The target is a DNA-binding transcriptional regulator of the LysR family, from Variovorax.

Target sequence: MPNKILSIHAADEMIDLNDLRIFAYVASFASFSMAADALKIHKSSVSRSIARLESMLETPLIQRTTRKVELTGRGIALRERCLEIVSHVNETIKYVAATNKGRSGSRKSDNARKDSLVPAAEPMLG

Starting nanobody, numbered sequentially along its chain: QVQLQESGGGLVQAGGSLRLSCAASGSTDGIQLIGWYRQAPGKLRELVAAIFSFGIPYYADSVKGRFTISRDNAKNTVYLQMNSLKAEDTAVYYCNAAVLRGRRIEQYWGQGTQVTVSS

Predicted starting complex, target first:
């Protein structure tokens, strides 16, 4: 696993985005139970989501060799990226909600802060 | 290695407001999640609100719309603004930080601050 290049087919498959969010919660709480409670789902569903994600990526993300949740190196890397993805989703939802409240008469040029609909950095990296 | 100092608890009338603060000090690099739990007598400790990396908030259903969590990165401080307080919010409130150390997540707890909501 450490020397294996992840195949493009893993990136081409329909990864369940909820599994990414569930993983980010487990990795951040270091607890399957706390993540399950926060997400309002059963702990068994959390475990299945993690197992499905690890199977899809062909790599372990969490080691349970002790009583505590421990991340693999790939688990650490994935957690940060999942949280970044969740953050962008949240910002997108907030933008749409704000636009609905503003309707057609948007406040042009009264922006003390940038209010463009998409941060320049993320869309241009595509 | 991380010390968490809570403040802002106290006695307040129902419908009132309080703002809790949690200042983090020590080796604060690697904080992945910081938030608030509460424990009423005879009940299990429950998660109230938390803030992840990138400022992602989480709220328990029982406090949504009434509580707001925020973070001041310059002060390494997390705040819990509690509005429209109810008697059921009476509890000891604990700050918690989940910190990545190597490959392990370590949890640190504050001493707790009492919030009492009178009718």
């Amino acid at each position: 696993m450490p020397n294996k290049i992840l195949s493009i087919h893993a990136a081409d498959e329909m990864i369940d985005l909820n599994d990414l969010r569930i993983f980010a919660y487990v990795a951040s709480f270091a607890s399957f139970s706390m993540a399950a409670d926060a997400l309002k789902i059963h702990k068994s569903s959390v475990s299945r989501s993690i197992a499905r994600l690890e199977s899809m990526l062909e790599t372990p993300l969490i080691q349970r060799t002790t009583r505590k949740v421990e991340l693999t190196g790939r688990g650490i890397a994935l957690r940060e990226r999942c949280l970044e993805i969740v953050s962008h989703v949240n910002e997108t939802i907030k933008y749409v909600a704000a636009t609905n409240k503003g309707r057609s008469g948007s406040r042009k040029s009264d922006n003390a802060r940038k209010d463009s609909l998409v941060p320049a950095a993320e869309p241009m990296l595509g | 290695q991380v010390q968490l100092q809570e403040s802002g608890g106290g006695l307040v009338q129902a419908g009132g407001s309080l703002r809790l603060s949690c200042a983090a000090s020590g080796s604060t690099d690697g904080i992945q999640l910081i938030g608030w739990y509460r424990q009423a007598p005879g009940k299990l400790r429950e998660l109230v609100a938390a803030i992840f990396s990138f400022g992602i908030p989480y709220y328990a259903d029982s406090v949504k719309g009434r509580f707001t969590i925020s973070r001041d990165n310059a002060k390494n401080t997390v705040y819990l603004q509690m509005n429209s307080l109810k008697a059921e919010d009476t509890a000891v409130y604990y700050c918690n930080a989940a910190v990545l150390r190597g490959r392990r997540i370590e949890q640190y707890w504050g001493q707790g601050t009492q919030v009492t909501v009178s009718s």

Every structure and every effect on binding described here is computed, and none has been measured.

The mutant I56W+Q107L is expected to be a weaker binder than the starting nanobody, which serves as the reference until a mutant improves on it. In the reference, I56 of CDR2 rests against the target's helical residues L83, V86 and S87, while Q107 of CDR3 hydrogen-bonds to the backbone of target F29. Tryptophan needs much more room than isoleucine, and a leucine side chain cannot make that hydrogen bond. Either could be costly, but the mutant has no reliably modelled binding position in which to check.

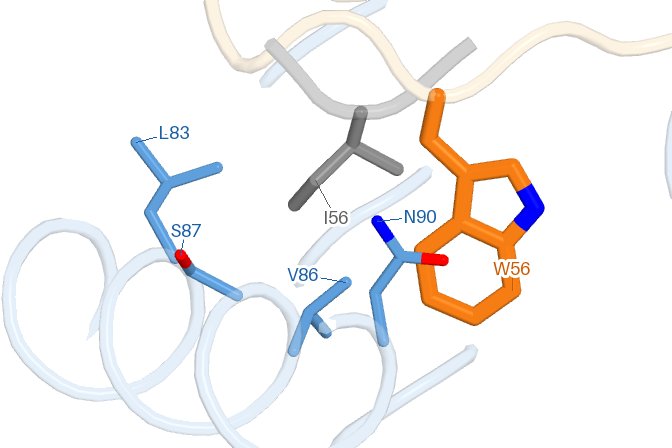
I56W beside target L83, V86, S87 and N90, with the old side chain in gray, the new one in orange and the target's residues in blue. Here and below, any dashes link polar atoms that lie close in one sampled model; some don't hold up in repeat predictions, and the text doesn't count them.

F54L+L100F+R104K+I105Y is also expected to bind more weakly. The reference sets F54 of CDR2 against target L83, E84 and S87, and in CDR3 its L100 and I105 meet target I76 and A30, respectively. The mutant removes the aromatic ring from the first of these positions and adds rings to the other two. Lysine at 104 preserves a positive charge that, in the reference, lies near the target's positive K68. The new complex is too uncertain to show which substitution matters.

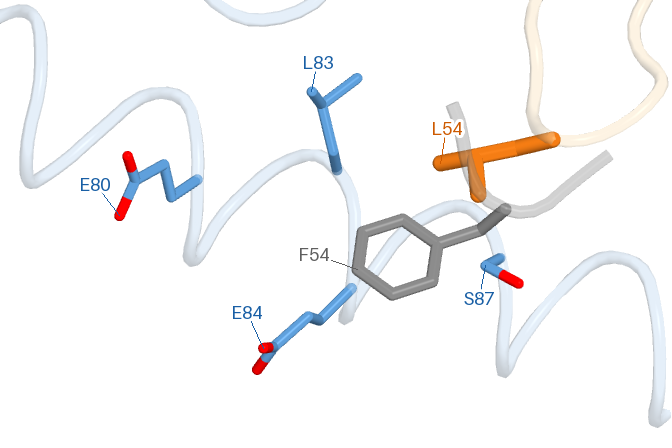
F54L with target E80, L83, E84 and S87.

Weaker binding is the prediction for F54D+R103L+R104Y+Q107L. Aspartate puts a negative charge where the binder's F54 meets the target's greasy L83 and acidic E84, a plausible mismatch. In CDR3, R103 lies against target E70 and forms a backbone-to-backbone hydrogen bond with L71. Leucine could keep that bond, but offers no charge to complement the glutamate. The mutant also sheds the charge at 104 and the polar side chain at 107, and without a trustworthy structure these effects cannot be separated.

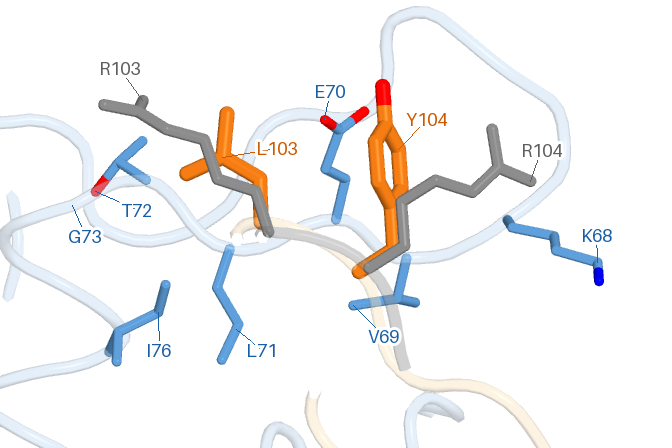
R103L+R104Y, laid onto the reference pose, near target K68, E70, L71 and I76.

I56M+L100R is expected to be a weaker binder than the reference. Methionine keeps the binder's position 56 nonpolar but trades a branched side chain for a flexible one. Arginine brings charge to position 100, where leucine touches the target's hydrophobic I76, and the target's own R79 is one helical turn away. Repulsion is conceivable, although the mutant's contacts remain unresolved.

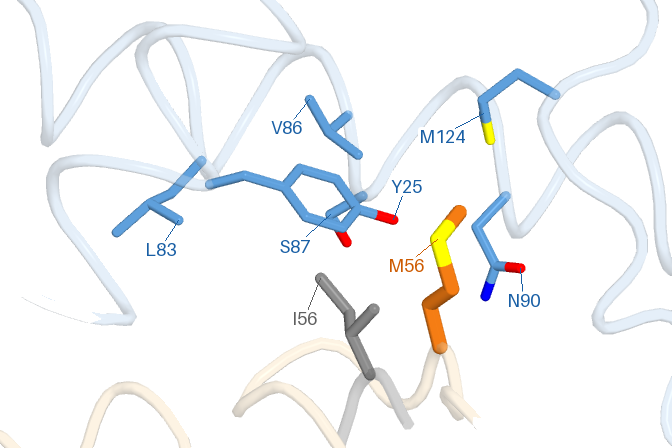
I56M among target Y25, L83, V86, S87 and N90.

For Q32I+L33E+I56M+R104H, the expectation is again weaker binding. Two substitutions fall in CDR1, where Q32 leans on and hydrogen-bonds to target R79, and L33 covers target S28 and F29. Isoleucine cannot form the side-chain hydrogen bond, and glutamate is a poor chemical match for a phenyl ring. These are possible explanations only, since positions 56 and 104 change too and no dependable binding geometry emerges.

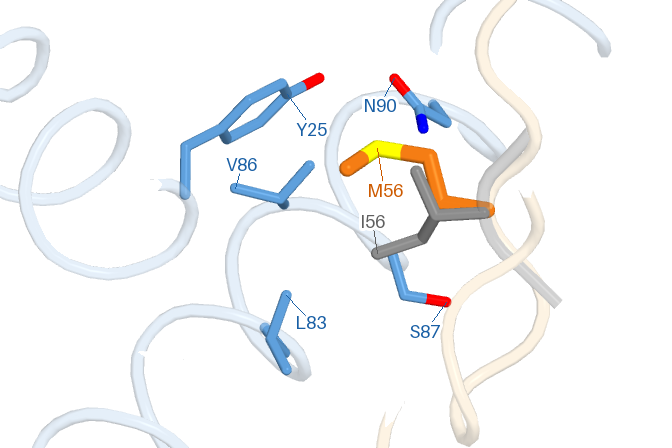
I56M, with the mutant laid onto the reference pose, beside target Y25, L83, V86, S87 and N90.

The pair Q32E+L100V gives what is expected to be a weaker binder. Glutamate might seem a natural successor to the binder's Q32, because it could turn the hydrogen bond with target R79 into a salt bridge. Valine, being shorter than leucine, might reach target I76 less well. The mutant's placement is uncertain, so there is no evidence that the salt bridge forms.

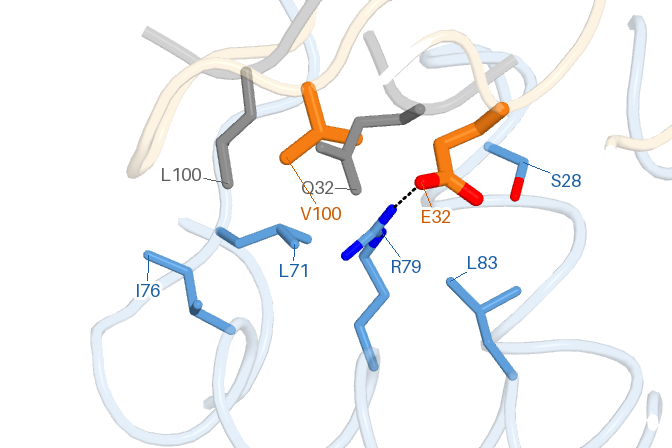
Q32E+L100V with target S28, L71, I76, R79 and L83.

L100Y+G102I is expected to bind less strongly than the reference. Both CDR3 positions are near target I76, which L100 contacts and G102 only grazes. The substitutions add bulk, and replacing glycine also restricts the shapes the loop can take. Crowding or strain could follow, but the complex is too poorly defined to tell.

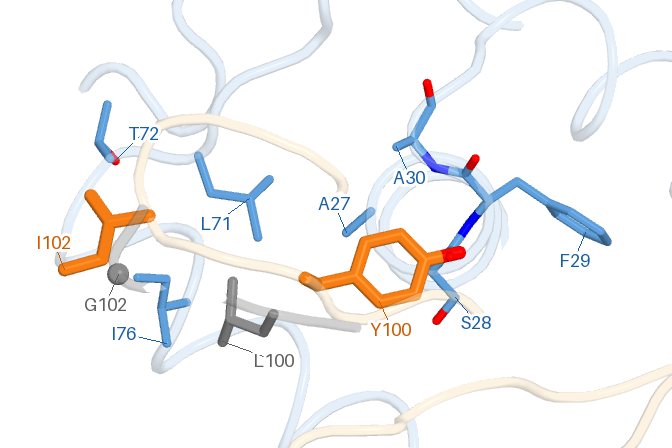
L100Y+G102I, laid onto the reference pose, near target S28, F29, L71 and I76.

L33I, on its own, is expected to make a weaker binder. The two residues are isomers, but isoleucine branches closer to the backbone. Although the new contacts cannot be established, the result suggests that the fit of the binder's L33 against target S28 and F29 depends on shape as well as hydrophobicity.

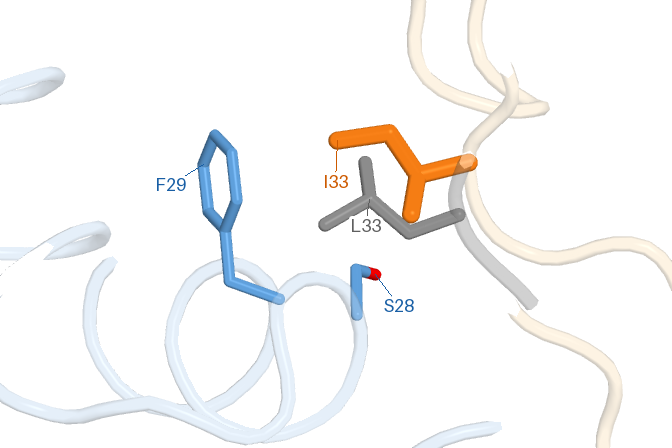
L33I next to target S28 and F29.

The mutant G55D is expected to be a stronger binder, and it becomes the reference. Neither glycine nor aspartate at this CDR2 position keeps a steady contact with the target, so local contacts do not explain the gain. The differences appear in CDR3, where R103 exchanges its contact with target E70 for one with T72, and R104 gains a salt bridge to E70. An indirect effect through loop conformation or overall charge is possible.

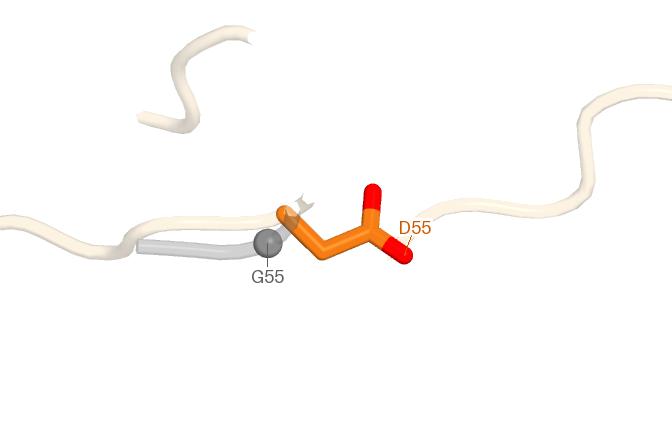
G55D, with no target residue close enough to be drawn.

With Q32A+I56D+L100Y+I105N, the nanobody is expected to be a much stronger binder. It settles differently on the target. Position 32 gives up its hydrogen bonds to target R79, and the small alanine sits against S28. Where the binder's I56 touched target L83, V86 and S87, D56 forms a salt bridge with R21 and hydrogen bonds with Y25 and N90. These partners, a cation and two hydrogen-bond donors, suit a carboxylate well.

In CDR3, position 100 leaves target I76, and the tyrosine lies against S28, R79 and L83 while hydrogen-bonding to S28. The binder's N105 keeps the contact with target A30 and adds hydrogen bonds to the backbone of A27 and S28, which an isoleucine side chain cannot make. Elsewhere, the binder's F54 gains target A24, Y25 and V86 and loses E80, while its Y37 parts from target M34 and its F52 from L83. The richer polar network plausibly contributes, but no single substitution can take the credit. All four pass into the new reference.

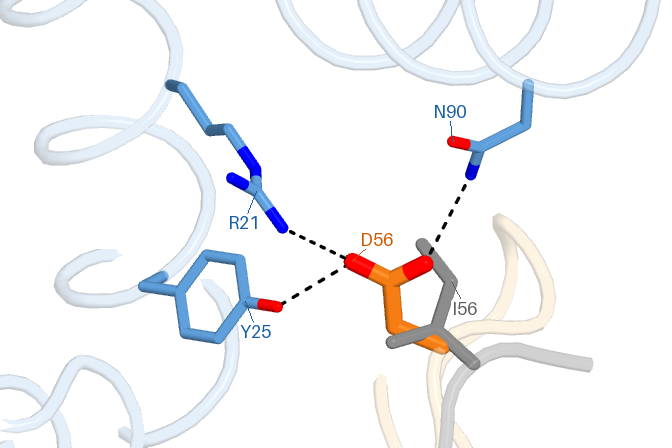
I56D with target R21, Y25 and N90, the old binder laid onto the new pose.

The reversion Y100L is expected to bind about as well as the reference, which keeps its tyrosine. Leucine retains the contact with target R79 but loses L83 and S28, including the hydrogen bond. Those extra contacts therefore seem to add little, and the preceding gain probably rests mainly on some or all of the other three substitutions.

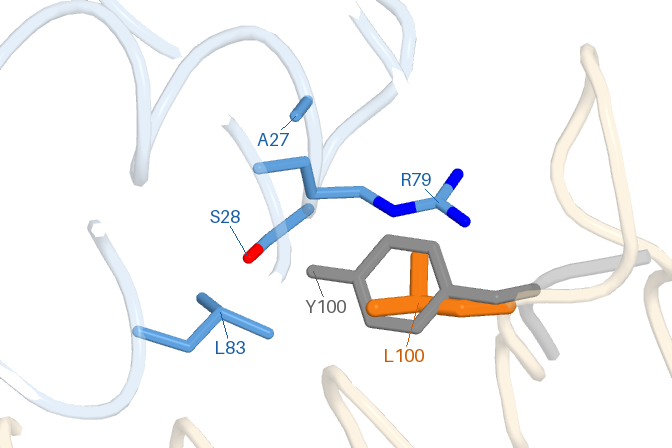
Y100L beside target A27, S28, R79 and L83.

F54Y is expected to be a far weaker binder. In the reference, the binder's F54 nestles among target A24, Y25, L83, V86 and S87, and its backbone hydrogen-bonds to N90. Tyrosine keeps most of these contacts and adds hydrogen bonds to target S28 and the backbones of A24 and S87. However, the nanobody shifts. Its F52 loses target S28, and its D56 loses the bonds to R21 and Y25, which pass to D55. A likely reading is that this largely nonpolar site accommodates the hydroxyl only by disturbing the surrounding fit, at a cost the new bonds do not repay.

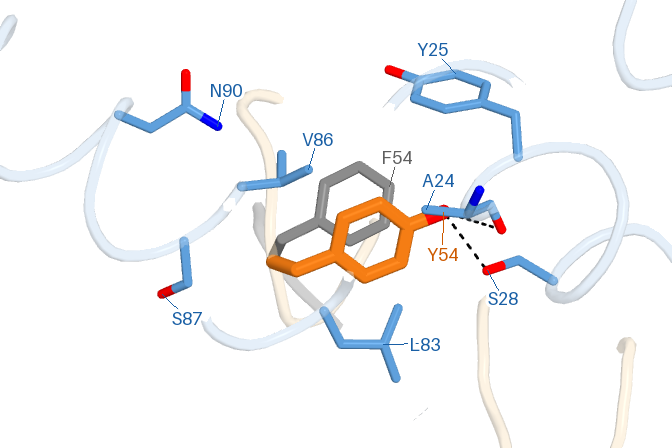
F54Y amid target A24, Y25, S28, L83, V86, S87 and N90.

A stronger binder is expected from A98M+R104V, and both CDR3 substitutions are carried into the reference. The binder's R104 makes a salt bridge with target E70 but also brings its charge close to K68. Valine gives up attraction and repulsion together and rests against both residues, while the neighbouring R103 regains contact with E70. At position 98, alanine only brushes target S28, and methionine brushes S28 and F29. Relief of the repulsion is an appealing explanation, though the methionine may contribute as well.

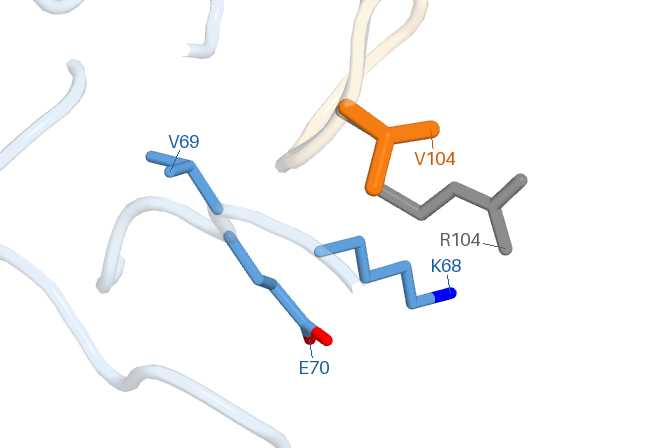
R104V against target K68, V69 and E70.

F52V+G102K is expected to bind far more weakly than this reference. The binder's F52 in CDR2 spans target Y25, S28 and F29, whereas valine reaches only F29. Around it, the binder's L33 loses target S28, which F54 now touches. The binder's D56 loses its salt bridge to R21, and D55 abandons one with target K94 to engage R21 and Y25. Lysine at 102, like glycine, scarcely meets target I76 and R79. Loss of the central ring is the more evident cause, but the lysine's charge or its effect on the loop cannot be excluded.

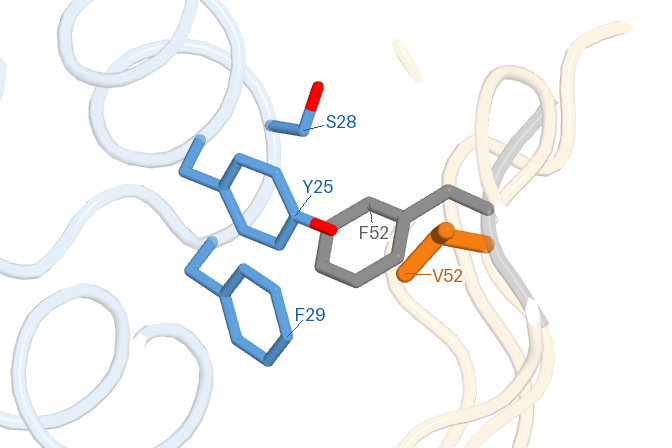
F52V facing target Y25, S28 and F29.

D29S is expected to be neither a stronger nor a weaker binder, and the reference stands. The nanobody's placement shifts, but neither residue at this CDR1 position makes a lasting contact with the target, which is consistent with the neutral result.

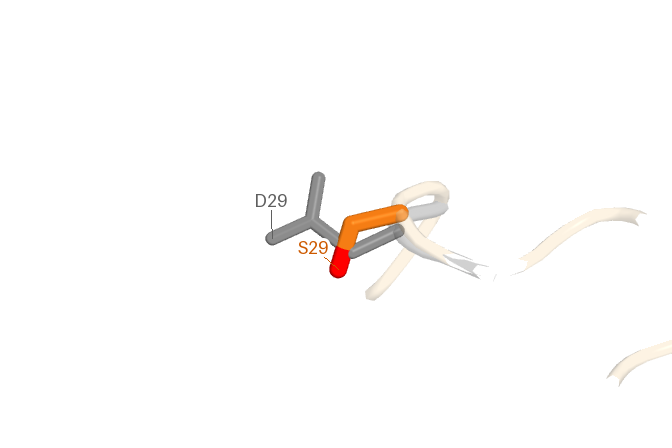
D29S, with the old binder laid onto the new pose and no target residue near enough to be drawn.

The best design overall carries Q32A+G55D+I56D+A98M+L100Y+R104V+I105N. It has a confidently modelled interface and is expected to be a much stronger binder than the starting nanobody.

Final sequence: QVQLQESGGGLVQAGGSLRLSCAASGSTDGIALIGWYRQAPGKLRELVAAIFSFDDPYYADSVKGRFTISRDNAKNTVYLQMNSLKAEDTAVYYCNAMVYRGRVNEQYWGQGTQVTVSS

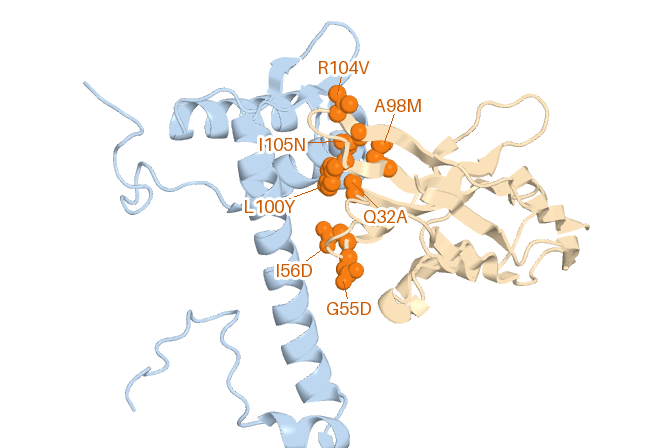
The whole final complex, with the target in pale blue, the binder in pale orange and the side chains that differ from the start as orange spheres.

Against this target, the predictions favor a closely fitted nonpolar centre. The binder's F54 occupies the site formed by target A24, Y25, L83 and V86, its F52 spans Y25, S28 and F29, and its L33 and framework L47 also cover F29. Around this centre, the favored design places acidic side chains opposite the target's basic ones, with D55 at K94, D56 at R21 and D61 at K40. Its Y58 adds a hydrogen bond to target D37.

Along CDR3, the predictions favor R103 paired with target E70 and backbone-bonded to L71, a compact, uncharged V104 beside K68, and N105 bonded to the backbone of A27 and S28. A small alanine at binder position 32 and methionine at 98 complete the set. Most of these new residues arrive in combination, so their individual worth is uncertain. Position 100 accepts tyrosine or leucine, and position 29 aspartate or serine. The clearest changes to avoid are a hydroxyl on the binder's F54 and isoleucine in place of its L33, and probably also a smaller side chain at F52.